# Mutating a minibinder against RuvC

The target was bacterial RuvC, the nuclease that resolves Holliday junctions during recombination.

Target sequence: MILGISTTKSAVVIAETKGAGDKFVITAIRPIPFQVRSGDDLAELLQSLITLFDRKSKGAGSVIALLKCSSGRFGSCLEAIKGEAMIELAALQRGLRVVKVAPQSLKKTLGCATDQKWRARAGELFNSDGKRPNWSKGAAGAVAVAFKVAGE

The starting binder had 72 residues, with an aromatic N-terminal segment and two helices joined by an aspartate-rich loop.

Starting binder sequence: QPYYWYWDENASLLERLMYMAYNIFLSLRAARARAAGRDPDDDDDDDDYLTPAERLAWEMYRGFYRLIRALA

Computed backbone of the complex, before any changes:
């Protein structure tokens, strides 16, 4: 099982997935609300992530696929960076492997056309019926990184 | 097998309410972006201002999350 994780300004979004390539299946998508006002908020997020990892990602076969925040554009998105740090710390504390994925690497993996944004392509592949509202607000990234890591 | 975007099939009632509140929050943000001619899928530079409706949805989302944690 792979947990694909994308951090937004307002949530850590987690996709649970199984299989790879043609057999890739999304089994759940969850947000964990996230807003940093104090160190207590960070501690609360960390504990939530540890609890989830204990419940969902046991054993040596489990992997955390983490979508990296873009460093050139995220000077204004410090909350997402803090969320990313808590994910890495929770994974370390639970002995889970983290594979960090740069967003620019997703274009090749998803088979994007030259000018196609990777979130749009992820929607074509994994939300083609449009039944998952707000897909681009974390879910697309969480699924896309899981798909990439599953294929490695 | 596909499930709803922000829940799992074993989610408690409180978790489902939390997911619904979050979806409402995101949908309100997206609708306002579209009305302003902005790309609702662009996650760069979302402003910090929340309309009263957005604020309410966010506070409900956070309130359900905190309640779930208190009962865990």
């Amino acid at each position: 099982m792979i947990l694909g994780i994308s951090t937004t300004k307002s949530a850590v979004v987690i996709a649970e997935t199984k299989g790879a390539g043609d057999k890739f299946v999304i089994t759940a998508i969850r947000p964990i609300p996230f807003q940093v006002r104090s160190g207590d908020d960070l501690a609360e997020l960390l504990q939530s992530l540890i609890t989830l990892f204990d419940r969902k990602s046991k054993g040596a076969g489990s992997v955390i696929a983490l979508l990296k925040c873009s460093s050139g554009r995220f000077g204004s998105c410090l909350e997402a960076i803090k969320g990313e740090a808590m994910i890495e710390l929770a994974a370390l504390q639970r002995g889970l492997r983290v594979v960090k994925v740069a967003p620019q690497s997703l274009k090749k993996t998803l088979g994007c056309a030259t000018d196609q944004k990777w979130r749009a392509r992820a929607g074509e592949l994994f939300n083609s019926d449009g039944k998952r509202p707000n897909w681009s607000k974390g879910a697309a990234g969480a699924v896309a990184v899981a798909f990439k890591v599953a294929g490695e | 097998q596909p499930y709803y975007w922000y829940w799992d099939e074993n989610a408690s009632l409180l978790e489902r309410l939390m997911y619904m509140a979050y979806n409402i929050f995101l949908s309100l943000r997206a609708a306002r972006a579209r009305a302003a001619g902005r790309d609702p899928d662009d996650d760069d530079d979302d402003d910090d201002y929340l309309t009263p409706a957005e604020r309410l949805a966010w506070e409900m989302y956070r309130g359900f999350y905190r309640l779930i944690r208190a009962l865990a």

The site on RuvC included a strand running from Ile29 to Pro33, a neighboring helix bearing Glu44 and Ser48, and loops containing Lys9, Ser10, Gln35 and the stretch from Arg132 to Lys137. Every structure and binding outcome described here was computed, not measured. Each variant was built on the running best, and mutations always refer to the binder.

## 1. Asn23 to Met, Leu26 to Glu, Asp45 to Glu

In helix 1, Asn23 hydrogen-bonded to target Asn134, and Leu26 packed against target Asn134 and Lys137. Asp45, in the acidic loop, grazed target Ser76. The predicted affinity conferred by these mutations trailed far behind that of the starting design, which stayed the running best. No reliable complex emerged. Losing a hydrogen-bonding amide and putting a charge at a packing position could both have hurt, but neither was tested alone.

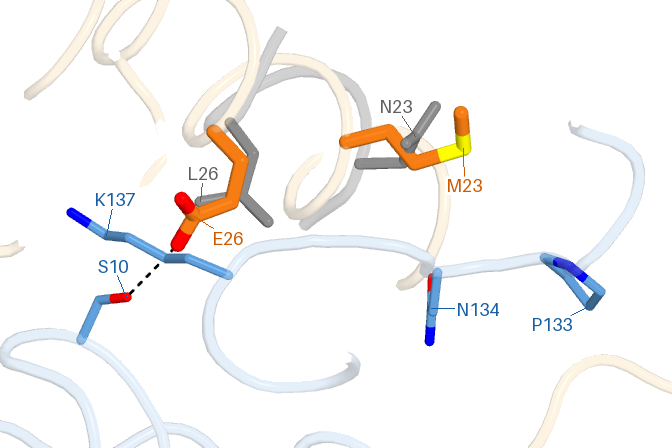
Leu26 to Glu and Asn23 to Met near target Ser10, Pro133, Asn134 and Lys137, with old side chains gray, new ones orange and target residues blue. In every panel, a dashed line is a polar contact in that particular model; a bond that most other predictions lack is treated as absent in the text.

## 2. Ser27 to Pro, Ala30 to Val, Asp43 to Glu

Ser27 in helix 1 hydrogen-bonded to target Asn134, while nearby Ala30 had no consistent contact. Asp43 in the loop formed a salt bridge with target Arg119. With these mutations in place, the binder was predicted to underperform the running best badly, and they were dropped. Its position on RuvC became uncertain. Proline lacks serine's hydroxyl and disrupts helices, making it a plausible cause, though the other mutations may have contributed.

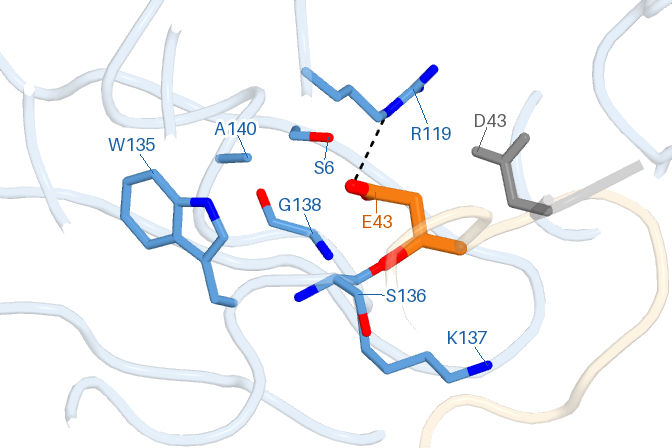
Asp43 to Glu near target Arg119, Ser136 and Lys137.

## 3. Trp5 to Leu

Trp5, in the N-terminal segment, rested against target Pro133. The mutation was predicted to be favorable for binding, and the variant became the running best. Leu5 made no persistent contact, and binder Arg62 and Arg66 now lay near the like-charged target Arg37. These contacts did not explain the gain.

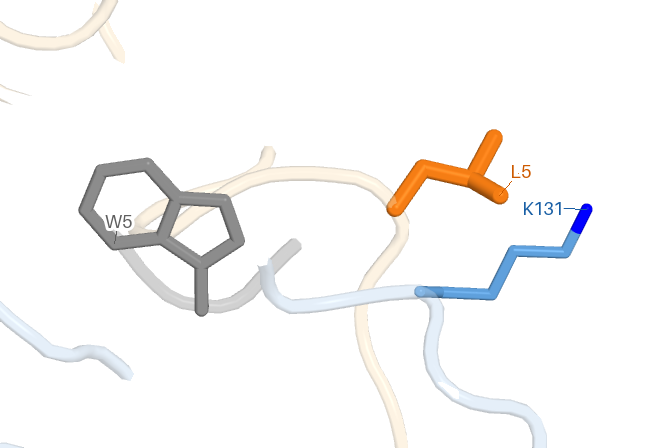
Trp5 to Leu near target Lys131, with the old binder superimposed on the new pose.

## 4. Asp8 to Glu

Asp8, also N-terminal, packed against target Ala28 and formed a salt bridge with target Arg30. In the predictions, the Glu8 variant looked like a much worse binder than the running best, and it was discarded. Glu8 kept both interactions, and binder Tyr6 picked up target Ala139. The contacts offered no clear reason why a side chain one methylene longer cost so much.

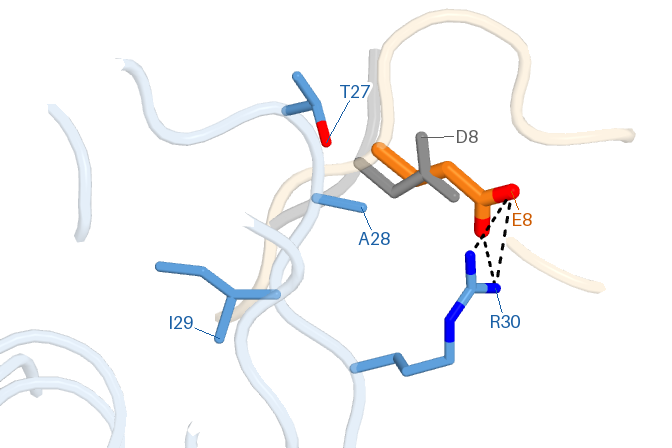
Asp8 to Glu beside target Thr27, Ala28, Ile29 and Arg30.

## 5. Asp44 to Met

Asp44, in the acidic loop, lay against target Phe74. The computed effect of the mutation on binding was detrimental, so Asp44 stayed. Methionine packed on the same ring, a seemingly good match for a hydrophobic side chain. The loop may instead have needed aspartate's charge or backbone preferences.

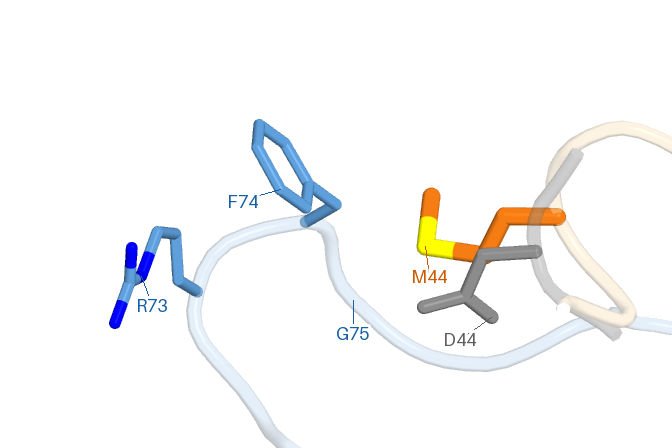
Asp44 to Met beside target Arg73, Phe74 and Gly75.

## 6. Tyr61 to Phe

Tyr61 in helix 2 packed against target Pro31 and Pro33. Predicted binding moved upward with this mutation, giving a new running best. Phe61 kept both contacts, suggesting that this nonpolar patch suited a ring without a hydroxyl. Other shifts may also have mattered. Binder Asp43 switched its salt bridge from target Lys137 to Arg119, and binder Asp42 gained a backbone hydrogen bond to that lysine. Binder Arg62 left both the repulsive target Arg37 and the attractive target Glu44.

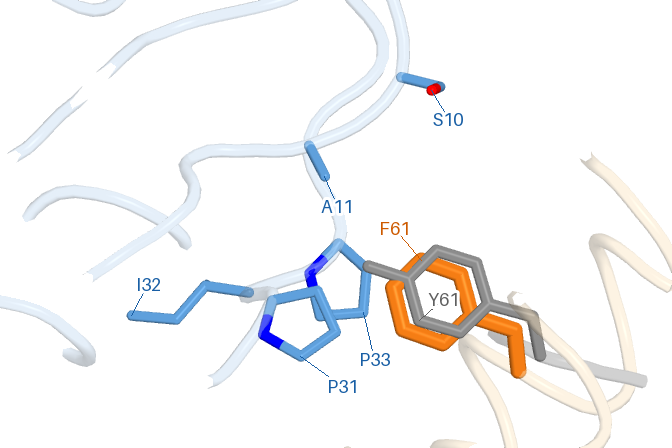
Tyr61 to Phe near target Ser10, Ala11, Pro31, Ile32 and Pro33.

## 7. Leu5 to Tyr, Tyr6 to Val, Trp58 to Tyr

In the running best's model, Leu5 now touched target Arg132 and Pro133, and Tyr6 packed on target Val13, Ile29 and Pro31. Trp58 in helix 2 covered target Ser10, Pro33 and Gln35. The predicted affinity conferred by the mutations roughly equaled that of the running best, which was retained.

Tyr5 found no stable partner, Val6 only brushed the target's loop around Arg132, and binder Trp7 lost its backbone hydrogen bond with target Ile29. Tyr58 packed on target Ser10 and Gln35 and hydrogen-bonded to the backbone of target Ser10 and Phe34. Gains and losses may have canceled.

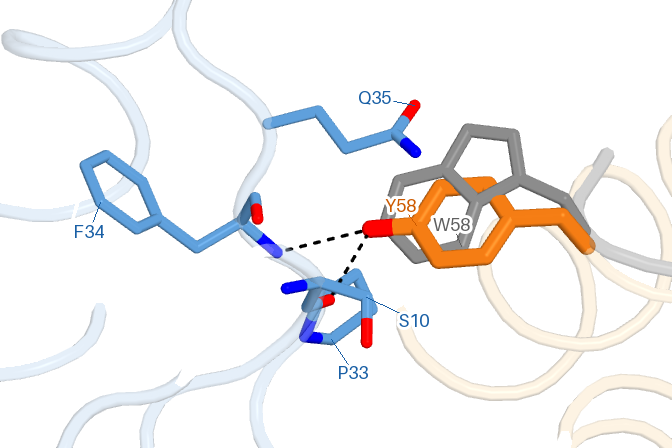
Trp58 to Tyr beside target Ser10, Pro33, Phe34 and Gln35.

## 8. Tyr4 to Asn, Asp45 to Lys, Leu50 to Phe

Neither N-terminal Tyr4 nor Leu50, just before helix 2, had a regular contact. Asp45 made a backbone hydrogen bond to target Lys9. With these mutations in place, the binder appeared to outbind the running best in the models, and all three were carried forward.

Phe50 packed on target Gln35, while Asn4 and Lys45 stayed free. Binder Asp46 took over the bond to target Lys9 and paired with target Lys137, and binder Tyr3 reached target Arg132. The Asp42 backbone bond and Asp43 salt bridge gained in variant 6 disappeared. Added packing or a rearranged loop could have helped, but no single mutation could be credited.

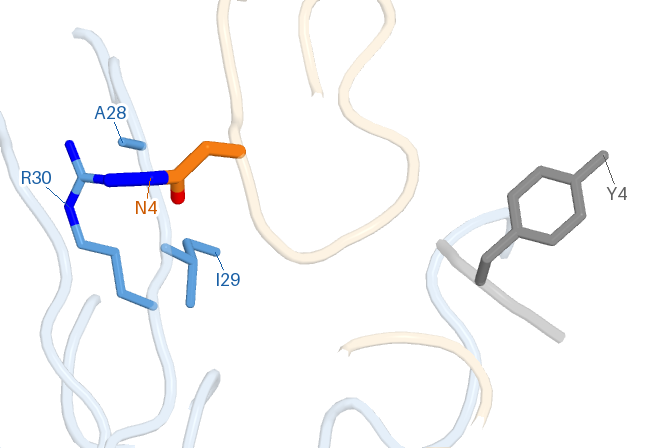
Tyr4 to Asn near target Ala28, Ile29 and Arg30, with the old binder superimposed on the new pose.

## 9. Tyr65 to His

Tyr65 in helix 2 packed on target Ile32, Pro33 and Ser48 and hydrogen-bonded to that serine. The mutation was predicted to be about neutral for binding and was not kept. His65 preserved the hydrogen bond and the packing on target Ile32 and Pro33, so a smaller polar ring apparently did much the same job.

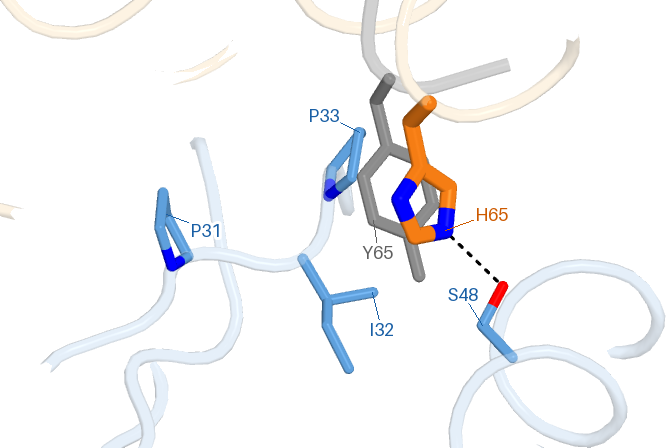
Tyr65 to His beside target Pro31, Ile32, Pro33 and Ser48.

## 10. Asp43 to Phe

Asp43 in the acidic loop now rested against target Lys137. The Phe43 variant looked like a far worse binder than the running best in the predictions and was set aside. It could not be placed on RuvC with confidence. A bulky, uncharged ring probably fitted poorly in these basic surroundings. Together with variant 2, this hinted that small size mattered as well as charge, although Glu43 was never tested alone.

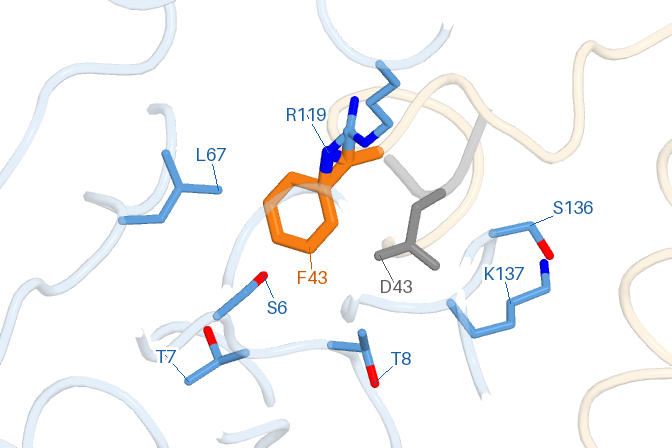
Asp43 to Phe near target Thr8, Arg119, Ser136 and Lys137.

## 11. Trp58 to Phe

Trp58 hydrogen-bonded to the backbone of target Ser10 and packed on target Pro33, Phe34 and Gln35. The modelled effect of the mutation on binding was essentially neutral, and Trp58 remained. Phe58 lost the hydrogen bond but packed on target Ser10, Pro33 and Gln35. As with Tyr58 earlier, aromatic coverage seemed to be enough.

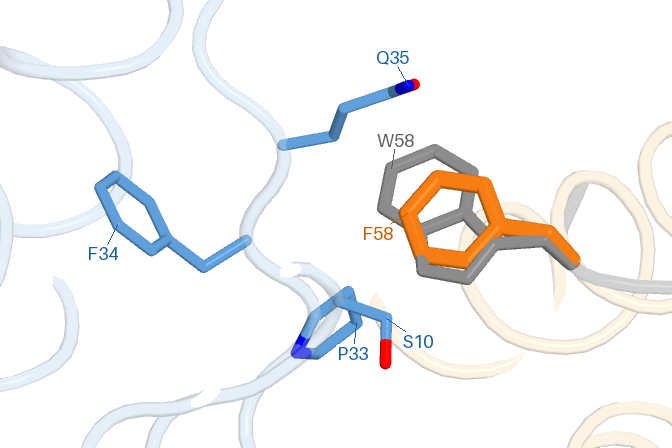
Trp58 to Phe beside target Ser10, Pro33, Phe34 and Gln35.

## 12. Tyr3 to Met, Tyr19 to Gln, Leu26 to Ala

N-terminal Tyr3 packed on target Ile26 and Arg132. In helix 1, Tyr19 had no lasting contact, and Leu26 lay against target Asn134 and Lys137. Predicted binding went sharply downward with these mutations, and none was kept. The models gave no dependable pose. As in variant 1, losing the Leu26 packing was a possible cause, though again other mutations accompanied it.

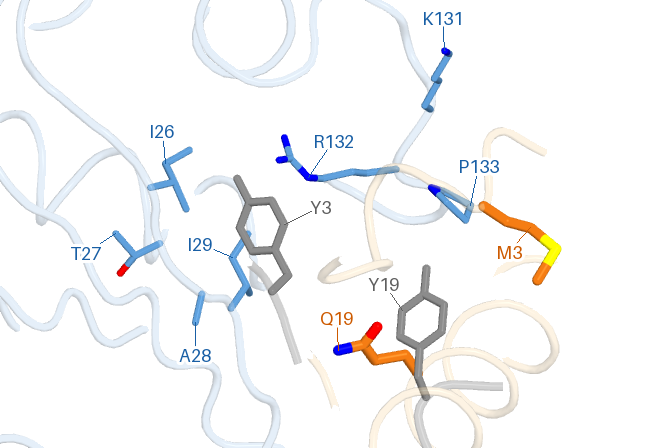
Tyr3 to Met and Tyr19 to Gln near target Ile26, Ile29, Arg132 and Pro133, with the variant superimposed on the earlier design's pose.

## 13. Trp7 to Glu, Tyr22 to His, Tyr65 to Met

N-terminal Trp7 packed on target Arg132. Tyr22 in helix 1 hydrogen-bonded to target Ser10 and packed on target Ala11 and Pro31, while Tyr65 contacted target Ile32, Pro33 and Ser48. The computed affinity conferred by these mutations fell far short of that of the running best, and they were rejected. No convincing binding mode remained. Replacing large aromatics in three parts of the interface may have removed too much packing at once.

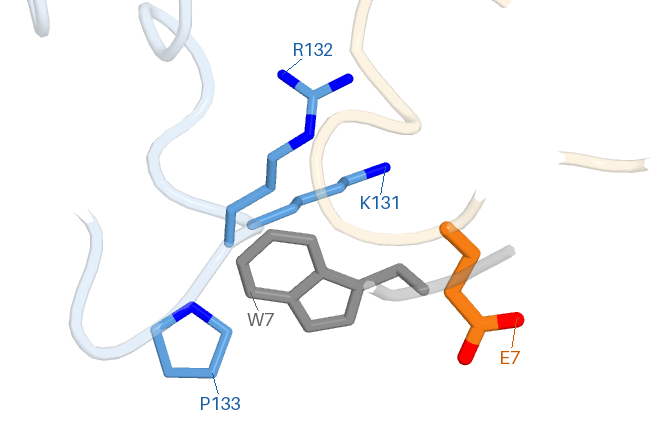
Trp7 to Glu near target Lys131, Arg132 and Pro133, with the variant superimposed on the earlier design's pose.

## 14. Gln1 to Gly, Arg55 to Glu, Arg69 to Glu

Gln1 grazed target Ile26. In helix 2, Arg55 hydrogen-bonded to target Gln35 but sat near the like-charged target Arg37, and Arg69 hydrogen-bonded to target Ser48. With the mutations in place, the binder was predicted to roughly match the running best, which stood.

Gly1 had no steady partner, Glu55 formed a salt bridge with target Arg37, and Glu69 still bonded to target Ser48. Binder Glu15 also paired with target Arg30. Losses may have offset the better charge pairing: binder Tyr65 gave up its hydrogen bond to target Ser48, and binder Tyr3 left target Arg132.

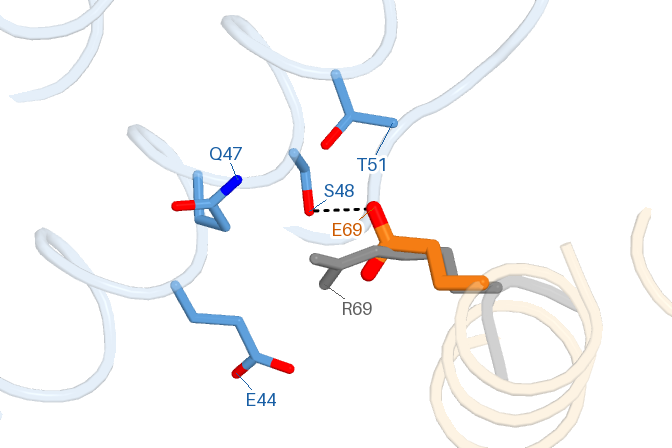
Arg69 to Glu near target Glu44, Gln47, Ser48 and Thr51.

## 15. Asp46 to Glu

Asp46 in the loop made a backbone hydrogen bond to target Lys9 and a salt bridge with target Lys137. The mutation was computed to be roughly neutral for binding and was not adopted. Glu46 kept the backbone bond and packed against the same lysine, perhaps making up for the salt bridge it lost.

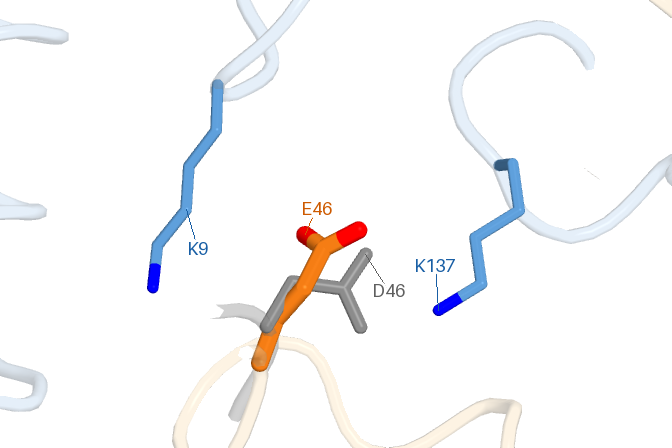
Asp46 to Glu with target Lys9 and Lys137.

## 16. Leu5 to Tyr, Arg66 to Gln, Arg69 to His

Leu5 had no consistent contact in the running best. In helix 2, Arg66 formed a salt bridge with target Glu44, and Arg69 hydrogen-bonded to target Ser48. In the models, the variant looked like neither a better nor a worse binder than the running best, so it was not pursued.

Tyr5 packed on target Ile29, Arg132, Pro133 and Ala139. Gln66 only skimmed target Glu44, and His69 disengaged. Binder Arg62 took over the salt bridge, which may have cushioned the loss.

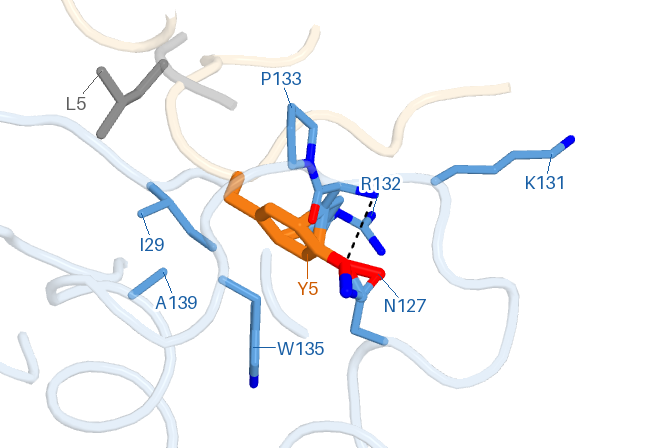
Leu5 to Tyr near target Ile29, Arg132, Pro133 and Ala139, with the old binder superimposed on the new pose.

## 17. Leu5 to Trp

This mutation restored the starting residue where Leu5 lacked a stable partner. Its predicted effect on binding was about neutral, and Leu5 stayed. Trp5 packed on target Arg132 and Pro133 without evident benefit. The advantage of leucine in variant 3 therefore seemed to depend on the rest of the sequence.

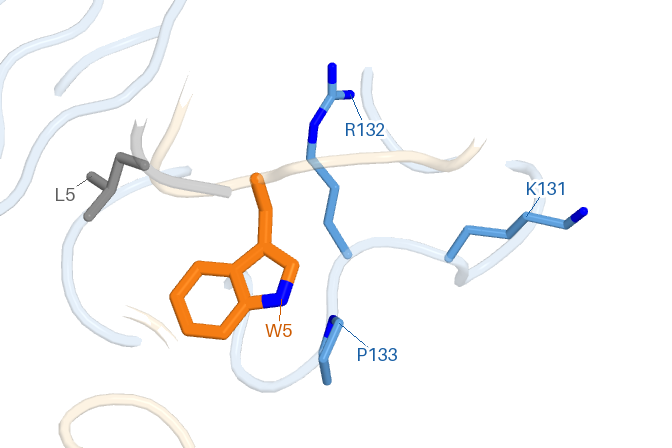
Leu5 to Trp near target Lys131, Arg132 and Pro133, with the old binder superimposed on the new pose.

## 18. Gln1 to Phe

Gln1, at the tip of the chain, lightly touched target Ile26. Predicted binding showed no clear movement with this mutation, and the running best was unchanged. Phe1 found no regular partner and neighboring contacts shuffled, consistent with a loosely held terminus.

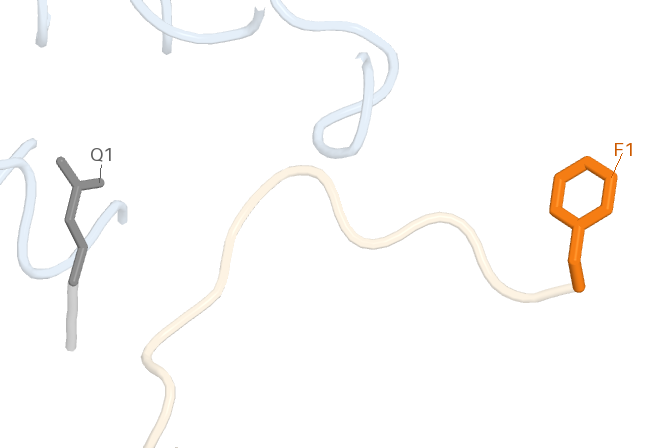
Gln1 to Phe, with the old binder superimposed on the new pose and no target residue close enough to draw.

## What the predictions favored against RuvC

The best design overall was variant 8, carrying Tyr4 to Asn, Trp5 to Leu, Asp45 to Lys, Leu50 to Phe and Tyr61 to Phe. It was predicted to bind far better than the starting design, with a confidently modelled interface.

Final binder sequence: QPYNLYWDENASLLERLMYMAYNIFLSLRAARARAAGRDPDDDDKDDDYFTPAERLAWEMFRGFYRLIRALA

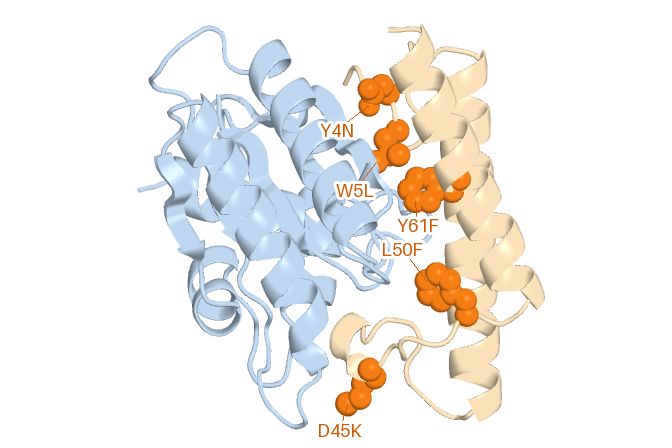
The final complex, with the target pale blue, the binder pale orange and side chains that differ from the start shown as orange spheres.

The predictions favored aromatic coverage of the target surface spanning Ser10, Ala11 and Pro31 to Gln35, supplied by binder Tyr22, Phe50, Trp58, Phe61 and Tyr65. Phenylalanine was preferred to tyrosine at position 61, against the prolines. Position 58 tolerated other aromatics, and position 65 accepted histidine, which could still hydrogen-bond to target Ser48.

Around target Asn134 and Lys137, the models supported keeping the binder's polar Asn23 and Ser27 and hydrophobic Leu26, although the evidence came only from combined mutations. The target's basic Lys9, Lys117 and Lys137 were met by binder Asp48, Asp39 and Asp46. Aspartate was also preferred to the alternatives tried at binder positions 8, 43 and 44, while position 46 accepted glutamate.

The predictions argued against large hydrophobic residues at binder positions 43 and 44, glutamate at position 8, replacing several interface aromatics together and, tentatively, proline in helix 1. Variants with new rings at positions 1 and 5, or altered charges on helix 2, brought the best design no clear predicted gain, even when they added contacts.